Student: The target is the regulatory protein VirG from Magnetococcales, possibly just one domain of it: MRQSLDGSPQRDHILIVEDDEGIRELLTDYLTQNGFICSALPDGSKLRETMDRARPDLVVMDLMLPGEDGLTLTRNLRAGATTAHIPIIMLTARVEETDRIIGLEMGADDYLPKPFNPRELLARINSVMRRARSEPVTKSDSSPVKGYRFSGWYLDIASRKLSAPDGEPITLSRKEYELLNIFLQNPQTLLNRDAIMMRYGGREASPFERGIDVQIGRLRKRLQYDNADPQEMIKTVWGQGYMLDVLVETMI

The starting binder is this nanobody: QVQLVESGGGLVQAGGSLRLSCAASESLFIFYNMGWFRQAPGPEREFVATIDLRSGATYYRNSVKGRFTISRDNAKNTVYLQMNNMKPEDTAVYYCAADSWLSRDPRNRFAYWGQGTQVTVSS

Predicted structure:
Amino acid sequence: MRQSLDGSPQRDHILIVEDDEGIRELLTDYLTQNGFICSALPDGSKLRETMDRARPDLVVMDLMLPGEDGLTLTRNLRAGATTAHIPIIMLTARVEETDRIIGLEMGADDYLPKPFNPRELLARINSVMRRARSEPVTKSDSSPVKGYRFSGWYLDIASRKLSAPDGEPITLSRKEYELLNIFLQNPQTLLNRDAIMMRYGGREASPFERGIDVQIGRLRKRLQYDNADPQEMIKTVWGQGYMLDVLVETMI
Amino acid sequence: QVQLVESGGGLVQAGGSLRLSCAASESLFIFYNMGWFRQAPGPEREFVATIDLRSGATYYRNSVKGRFTISRDNAKNTVYLQMNNMKPEDTAVYYCAADSWLSRDPRNRFAYWGQGTQVTVSS
């Protein structure tokens, strides 16, 4: 990496490859405000020329591009001697798990489903670049969680208040809050009873263990809106456990 | 600046239909959810419908469920409220509202609001 003549560090350069003009402008503005130099392309047609002119420190690559798709472009960058080591974060459009696995197998360093919070993209950029440089954990990687958004609901950590999709607050018991928080920290992940108890930690696990199924039932009723199915979000996987089967945005 | 602009309001006969549009000045990509509230003469805005733009989940006030449908068109950055079998009690100013990751306070569940559009249902 180059340094300026006065010895101050160069600002990191992010290349954004995204065909949606609104997303391209939004990300460029956001990342520039957060201390990066940004270049943006609507597709891969000028990718090699752009990299020859000013090599980026990281590429944000949309999976769904006109012409050559983002997977093919990622593979080609990994095949190039001068580009093989540049970190790549793949943006996805809520595609199958198979597409995520294929993206990582083709050499993406991380992925981020759309729609996403640009703060989450920023955190992933910082994490990926820290790993590429073997730098210590930055302050942004340790920022406290403010809350979680999921399927129109919001849980605020500071107040422990749950907001329904209509914006109305719902007070949770301590056990309901703790259980919901465990699920929100492990979205779309199967948790058996032992896994739930381990996340409660230690001595408190024994009394809660006898009541986990009851607490799941109570939490389901809290998450029920307009007479929706109580298992709509927290699903039972018979013989295996429970899963919060919705997308979760972590607010930092 | 994020701006929300409602259109499609007006006068309709009881039993009739009307479609409201809410055009966003930005891609719908920046929103977690968008929805509709209404205010008749009185102290507070009333929830009508919302859509979670990531999952597609929709939620309705009980009094409009089955009659109103919220939908979106990502290409036009627009959310719609299709209002069928309208009743005089649906008369109100209808506001589009949104929750965005651009909001500095995530506890403000609907930080962005349109100017409102009048809907009047004659008996």
């Amino acid at each position: 990496m180059r340094q300026s003549l006065d010895g101050s560090p160069q600002r990191d350069h992010i290349l954004i490859v995204e065909d949606d003009e609104g997303i391209r402008e939004l990300l460029t503005d956001y990342l520039t405000q957060n201390g990066f130099i940004c270049s943006a392309l609507p597709d891969g047609s000028k990718l090699r020329e752009t990299m020859d002119r000013a090599r980026p420190d990281l590429v944000v690559m949309d999976l769904m591009l006109p012409g050559e798709d983002g997977l093919t472009l990622t593979r080609n960058l990994r095949a190039g001697a001068t580009t093989a080591h540049i970190p790549i974060i793949m943006l996805t459009a809520r595609v199958e798990e198979t597409d995520r696995i294929i993206g990582l197998e083709m050499g993406a360093d991380d992925y981020l489903p759309k729609p996403f919070n640009p703060r989450e993209l920023l955190a992933r950029i910082n994490s990926v670049m820290r790993r590429a440089r073997s730098e210590p954990v930055t302050k942004s990687d340790s920022s406290p969680v403010k809350g979680y958004r999921f399927s129109g609901w919001y849980l605020d950590i500071a107040s422990r208040k749950l907001s329904a999709p209509d914006g109305e607050p719902i007070t949770l018991s301590r056990k309901e809050y703790e259980l919901l928080n465990i699920f929100l920290q492990n979205p779309q992940t199967l948790l058996n009873r032992d896994a739930i108890m381990m996340r409660y930690g230690g001595r408190e696990a024994s009394p809660f263990e006898r009541g986990i199924d009851v607490q799941i039932g109570r939490l389901r009723k809290r998450l029920q809106y307009d007479n929706a199915d109580p298992q709509e979000m927290i699903k039972t996987v018979w013989g295996q456990g429970y899963m919060l089967d919705v997308l979760v945005e972590t607010m930092i | 600046q994020v701006q929300l602009v409602e259109s499609g309001g007006g006068l309709v006969q009881a039993g009739g239909s009307l479609r409201l549009s809410c055009a966003a000045s930005e891609s719908l990509f920046i929103f977690y959810n968008m929805g509709w509230f209404r205010q008749a003469p009185g102290p507070e805005r009333e929830f009508v419908a919302t859509i979670d733009l990531r999952s597609g989940a929709t939620y309705y006030r009980n009094s409009v469920k089955g009659r109103f449908t919220i939908s979106r068109d990502n290409a036009k950055n627009t959310v719609y409220l299709q209002m069928n079998n309208m009743k005089p009690e649906d008369t109100a100013v209808y506001y589009c509202a949104a929750d965005s990751w651009l909001s500095r306070d995530p506890r403000n569940r609907f930080a962005y609001w349109g100017q409102g559009t009048q809907v009047t249902v004659s008996s």

Tutor: Every structure and binding outcome here comes from computation rather than experiment.

Student: Numbering each chain sequentially, and with the starting nanobody as the reference, true or false: Tyr59Arg/Arg107Ala/Phe110Trp is predicted to favor binding.

Tutor: False; predicted binding is far worse. In the reference, Tyr59 in CDR2 hydrogen-bonds to the backbone of target Ser151 and rests against target Pro165 and Tyr225. In CDR3, Arg107 lies against target Asp156, while Phe110 grazes the target's 165–167 loop. The variant has no reliable pose, and blame cannot be divided among the changes.

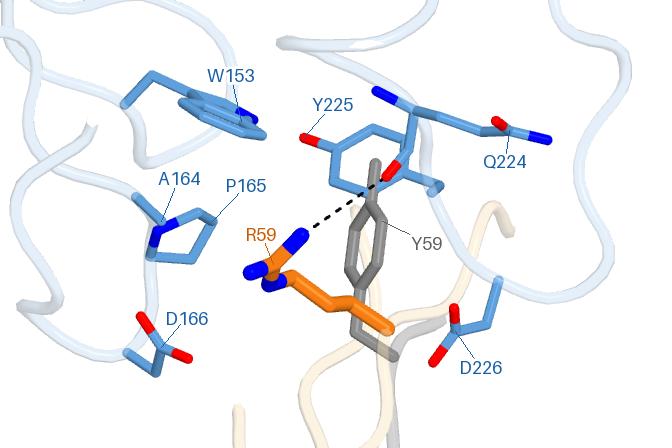
Tyr59Arg near target Pro165, Tyr225 and Asp226, with the old side chain gray, the new one orange and target residues blue. These views use one predicted model apiece and draw its polar contacts as dashes; a bond that most other predictions lack is treated as absent in the text.

Student: If we swap in Arg107Asn alone, is the binder expected to hold on differently?

Tutor: Yes, its predicted hold is far weaker, with no dependable placement. Asparagine is shorter and neutral, so this design may miss the arginine's reach or charge beside target Asp156. That is only an inference. The reference stays.

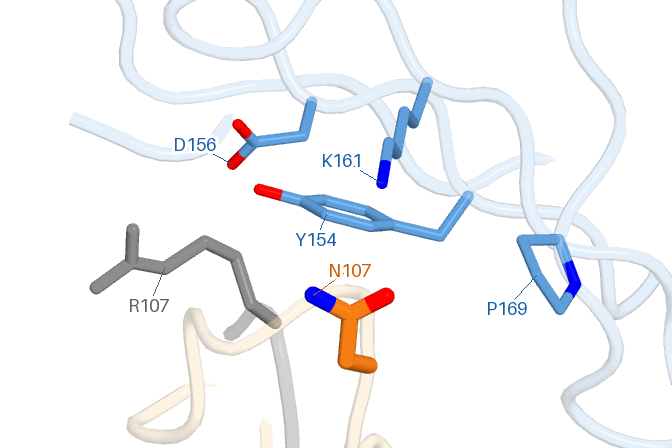
Arg107Asn laid onto the earlier pose, near target Tyr154, Asp156 and Lys161.

Student: Does Tyr32Phe/Asp52Gly/Pro106Glu represent a predicted improvement?

Tutor: No, a large regression. Binder Tyr32 in CDR1 hydrogen-bonds to target Asn117, Asp52 in CDR2 to the backbone of target Gly152, and Pro106 in CDR3, through its own backbone, to target Arg149. The changes remove a hydroxyl, a carboxylate and a rigid ring. Any of these could matter, and no trustworthy pose remains to inspect.

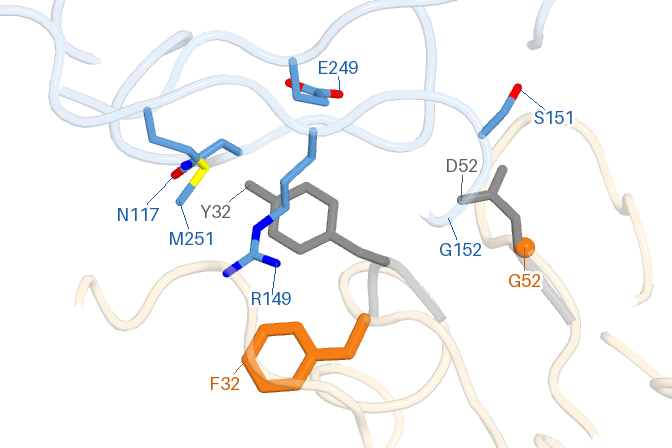
Tyr32Phe and Asp52Gly laid onto the earlier pose, near target Asn117, Arg149, Ser151 and Gly152.

Student: In which direction does Phe29Trp push predicted binding?

Tutor: Sharply downward. Phe29 in CDR1 nestles against a hydrophobic patch of target Ile23, Leu26 and Phe116. Tryptophan is also aromatic, but its larger ring may not fit, and the variant finds no convincing pose.

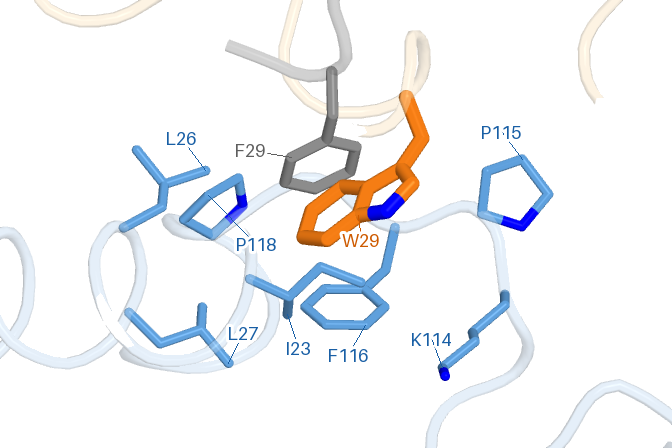
Phe29Trp near target Ile23, Leu26 and Phe116.

Student: After Phe110Gly, does predicted binding go down?

Tutor: Yes, a long way, and the placement becomes uncertain. Binder Phe110 only brushes target Pro165, Asp166 and Gly167, so its contacts hardly explain this. The ring may support the shape of CDR3, which flexible glycine could loosen.

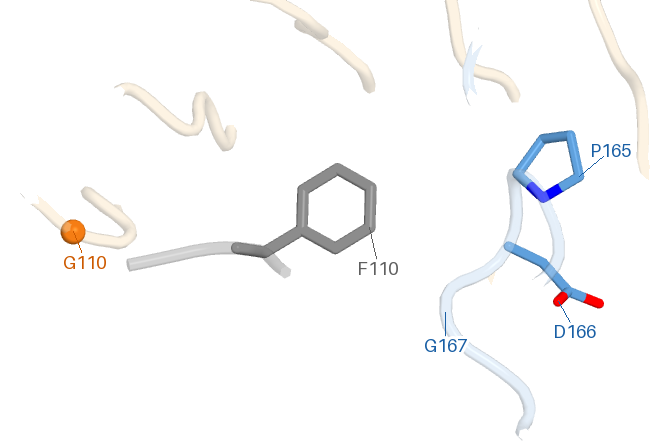
Phe110Gly laid onto the earlier pose, beside target Pro165, Asp166 and Gly167.

Student: True or false: relative to the reference, Pro106Ala would favor binding in the predictions.

Tutor: False; it strongly disfavors predicted binding and leaves no credible pose. Binder Pro106 sits against target Tyr154, with its backbone bonded to target Arg149. Alanine keeps the backbone carbonyl, so the likelier loss is the ring that restrains the loop and supplies a packing surface.

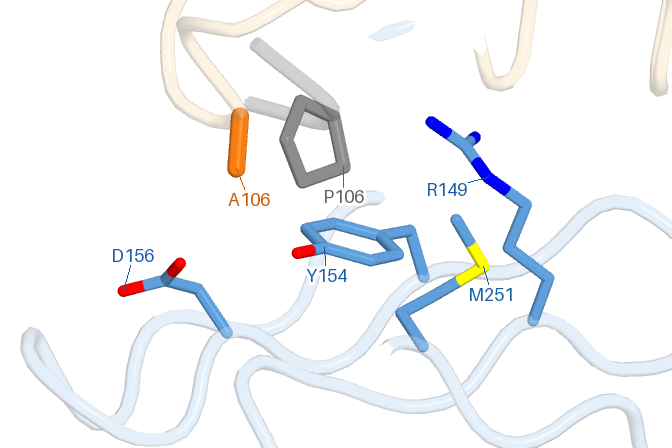
Pro106Ala near target Arg149, Tyr154 and Asp156.

Student: With Arg54Ser/Trp101Arg/Arg104Ser, does the modelled hold change?

Tutor: Yes, it is predicted to hold better, and this variant becomes the reference. Arg54 in CDR2 had a salt bridge to target Glu249 and lay against target Pro115 and Leu247; serine scarcely reaches the glutamate. In CDR3, Trp101 covered target Leu26, Asn117 and Pro118, whereas Arg101 takes over the bridge to Glu249. Binder Arg104 only skimmed target Lys146, and Ser104 has no steady contact.

The target's acid may be better served from CDR3, and removing a positive charge near a lysine may help, but no single change can take the credit.

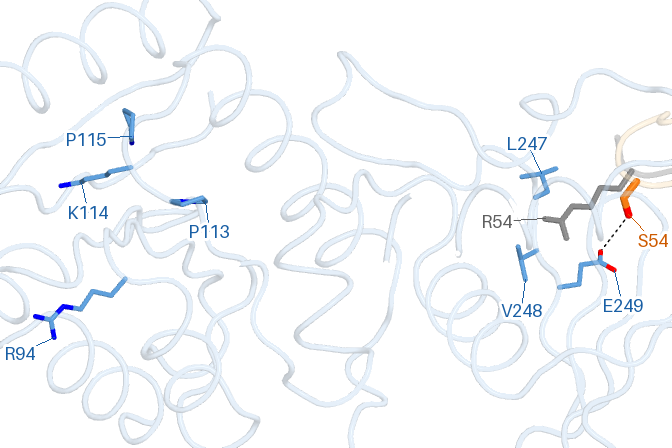
Arg54Ser near target Pro115, Leu247 and Glu249.

Student: Is Asp99Glu a computed improvement?

Tutor: No; predicted binding is about the same, so we keep Asp99. Either acid at this CDR3 position forms a salt bridge with target Arg149, and the longer glutamate also leans against it. The pose shifts: binder Tyr32 gains a bond to the backbone of target Phe150, while binder Thr50 leaves target Pro165 and binder Arg107 leaves target Asp156. Gains and losses seem to cancel.

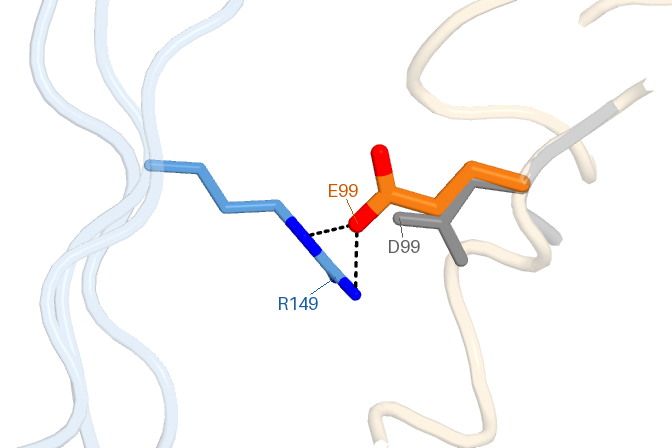
Asp99Glu beside target Arg149, with the old binder laid onto the new pose.

Student: Which way does Thr50Val move predicted binding?

Tutor: Far downward, with no settled pose. Thr50 in CDR2 touches target Pro165. Valine has nearly the same shape but a methyl in place of the hydroxyl, which suggests that the polar group matters, although packing alone doesn't show why.

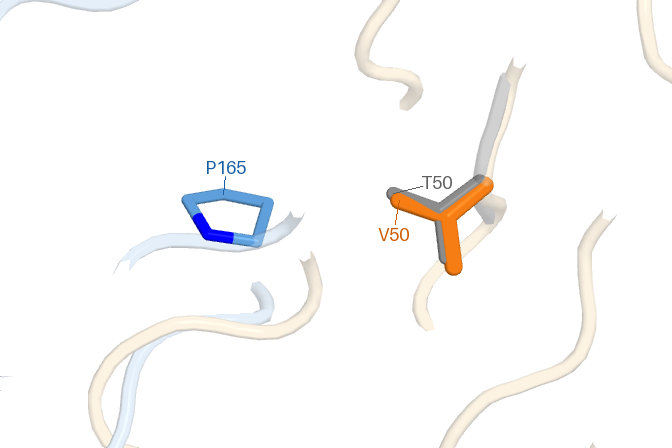
Thr50Val laid onto the earlier pose, beside target Pro165.

Student: Does Pro106Ser lower predicted binding?

Tutor: Yes, it goes down. Binder Ser106 still meets target Tyr154, but the backbone hydrogen bond to target Arg149 disappears. As with alanine, this fits the idea that proline holds the loop in a useful shape. Pro106 stays.

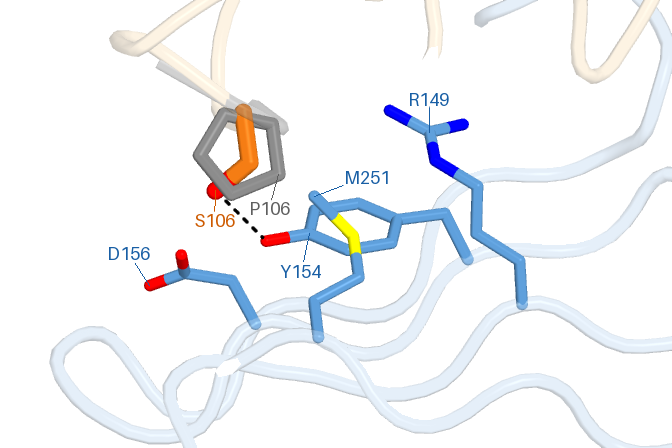
Pro106Ser near target Arg149 and Tyr154, with the old binder laid onto the new pose.

Student: True or false: Tyr59Asn/Arg109Ile/Phe110Tyr is expected to favor binding.

Tutor: False; the prediction is far worse, and the binder cannot be placed reliably. Arg109 in CDR3 hydrogen-bonds to the backbones of target Gly152, Ser163 and Ala164 and lies against target Tyr154, despite the like charge of target Arg149 nearby. Isoleucine's side chain cannot make those bonds. But the binder also loses the Tyr59 ring and gains a hydroxyl at 110, so the cause is not isolated.

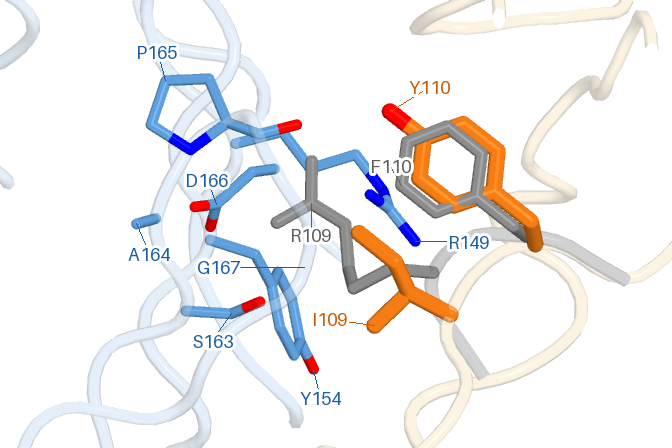
Arg109Ile and Phe110Tyr laid onto the earlier pose, near target Tyr154, Ser163, Ala164 and Asp166.

Student: If we swap in Asn33Leu, is the predicted grip any different?

Tutor: Yes, the predicted grip improves, making this the new reference. Asn33 in CDR1 hardly reached target Arg149, whereas leucine settles against target Gly152 and Pro165. Glycine and proline offer surfaces that a nonpolar side chain can cover, which plausibly explains the gain. Neighboring binder Tyr32 also picks up hydrogen bonds to the backbones of target Phe150 and Ser151, though binder Thr50 loses its packing with target Pro165, and binder Arg109 with target Gly167.

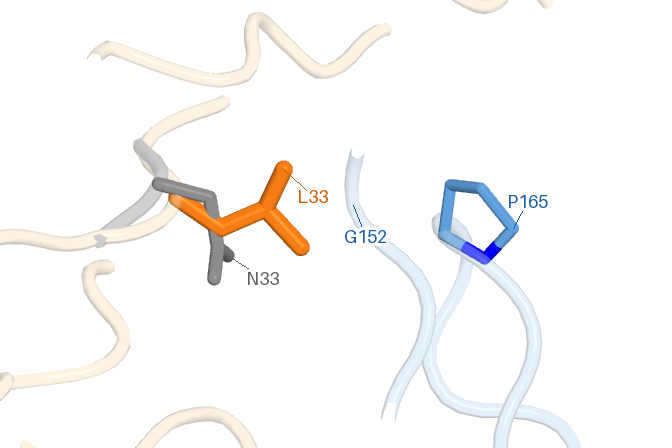
Asn33Leu beside target Gly152 and Pro165, with the old binder laid onto the new pose.

Student: Does Asp52Pro/Ser54Gly/Tyr59Arg improve the prediction?

Tutor: No, it is a large predicted regression, without a believable pose. All these changes fall in CDR2. Proline cannot reproduce the Asp52 side chain's bond to target Gly152, glycine removes the serine beside target Pro115, and arginine replaces the ring lying against target Pro165 and Tyr225. Every variant altering binder Asp52 or Tyr59 has fared badly, but always with other changes present.

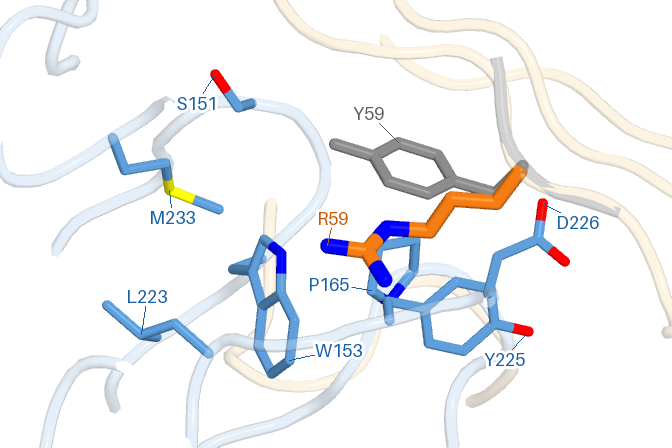
Tyr59Arg laid onto the earlier pose, near target Ser151, Pro165 and Tyr225.

Student: In which direction does Arg107Asn push predicted binding on the present reference?

Tutor: Upward, and it is carried forward. Binder residue 107 trades contact with target Asp156 for a hydrogen bond to target Lys161, a partner better suited to a neutral amide than to another positive charge. The pose also shifts. Binder Glu26 and Ser27 gain hydrogen bonds to target Thr98 and Asp99, respectively. Binder Phe29 moves from target Ile23 and Phe116 to target Leu63, and binder Ile30 leaves target Leu26.

The same change was strongly unfavorable in the starting design, so its effect depends on the rest of the binder. The intervening changes may make this new pose accessible.

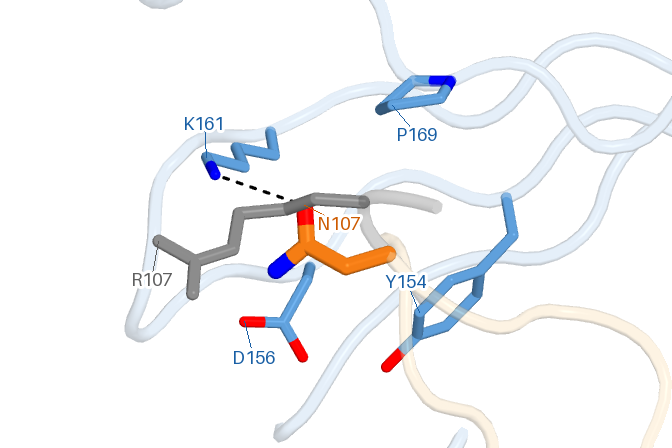
Arg107Asn near target Tyr154, Asp156 and Lys161.

Student: Which design comes out best overall?

Tutor: The one carrying Asn33Leu/Arg54Ser/Trp101Arg/Arg104Ser/Arg107Asn. Its predicted binding is far better than the start's, though confidence in the interface is only moderate. Its sequence is: QVQLVESGGGLVQAGGSLRLSCAASESLFIFYLMGWFRQAPGPEREFVATIDLSSGATYYRNSVKGRFTISRDNAKNTVYLQMNNMKPEDTAVYYCAADSRLSSDPNNRFAYWGQGTQVTVSS

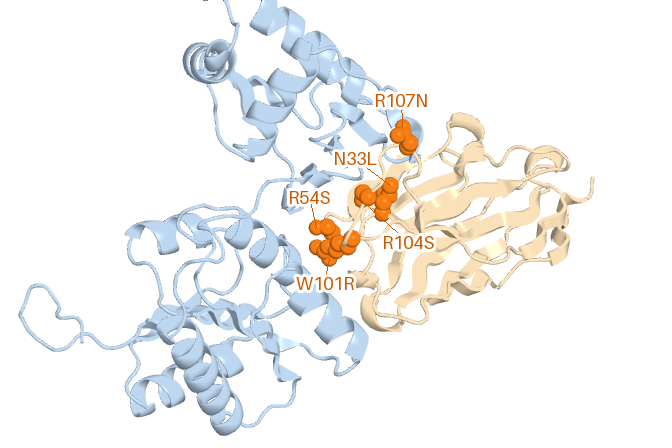
The final complex, with the target pale blue, the binder pale orange and side chains that differ from the start as orange spheres.

Student: What does this target want from a binder?

Tutor: The predictions favor hydrogen bonding to the exposed backbone around target Phe150–Gly152 and Ala164–Pro165, supplied by binder Tyr32, Thr50, Asp52, Tyr59 and Arg109. They favor nonpolar cover alongside it: binder Leu33 over target Gly152 and Pro165, and the binder's framework Phe47 and CDR2 Tyr59 against target Tyr225.

Target acids are met by positive side chains, with binder Arg101 bridging Asp69 and Glu249, and binder Lys65 bridging Asp226. Target Lys161 takes a neutral amide at binder position 107, given the other changes. In the final pose, binder Phe29 lies against target Leu63, Met64 and Leu71, while binder Ile30 and Leu102 cover target Ile102.

In the backgrounds tried, the predictions argue against enlarging binder Phe29, removing the Thr50 hydroxyl, replacing Pro106 or reducing Phe110 to glycine, and lengthening binder Asp99 brings no clear gain. The case for keeping binder Tyr32, Asp52, Tyr59 and Arg109 is less direct, resting on their contacts and on combined changes.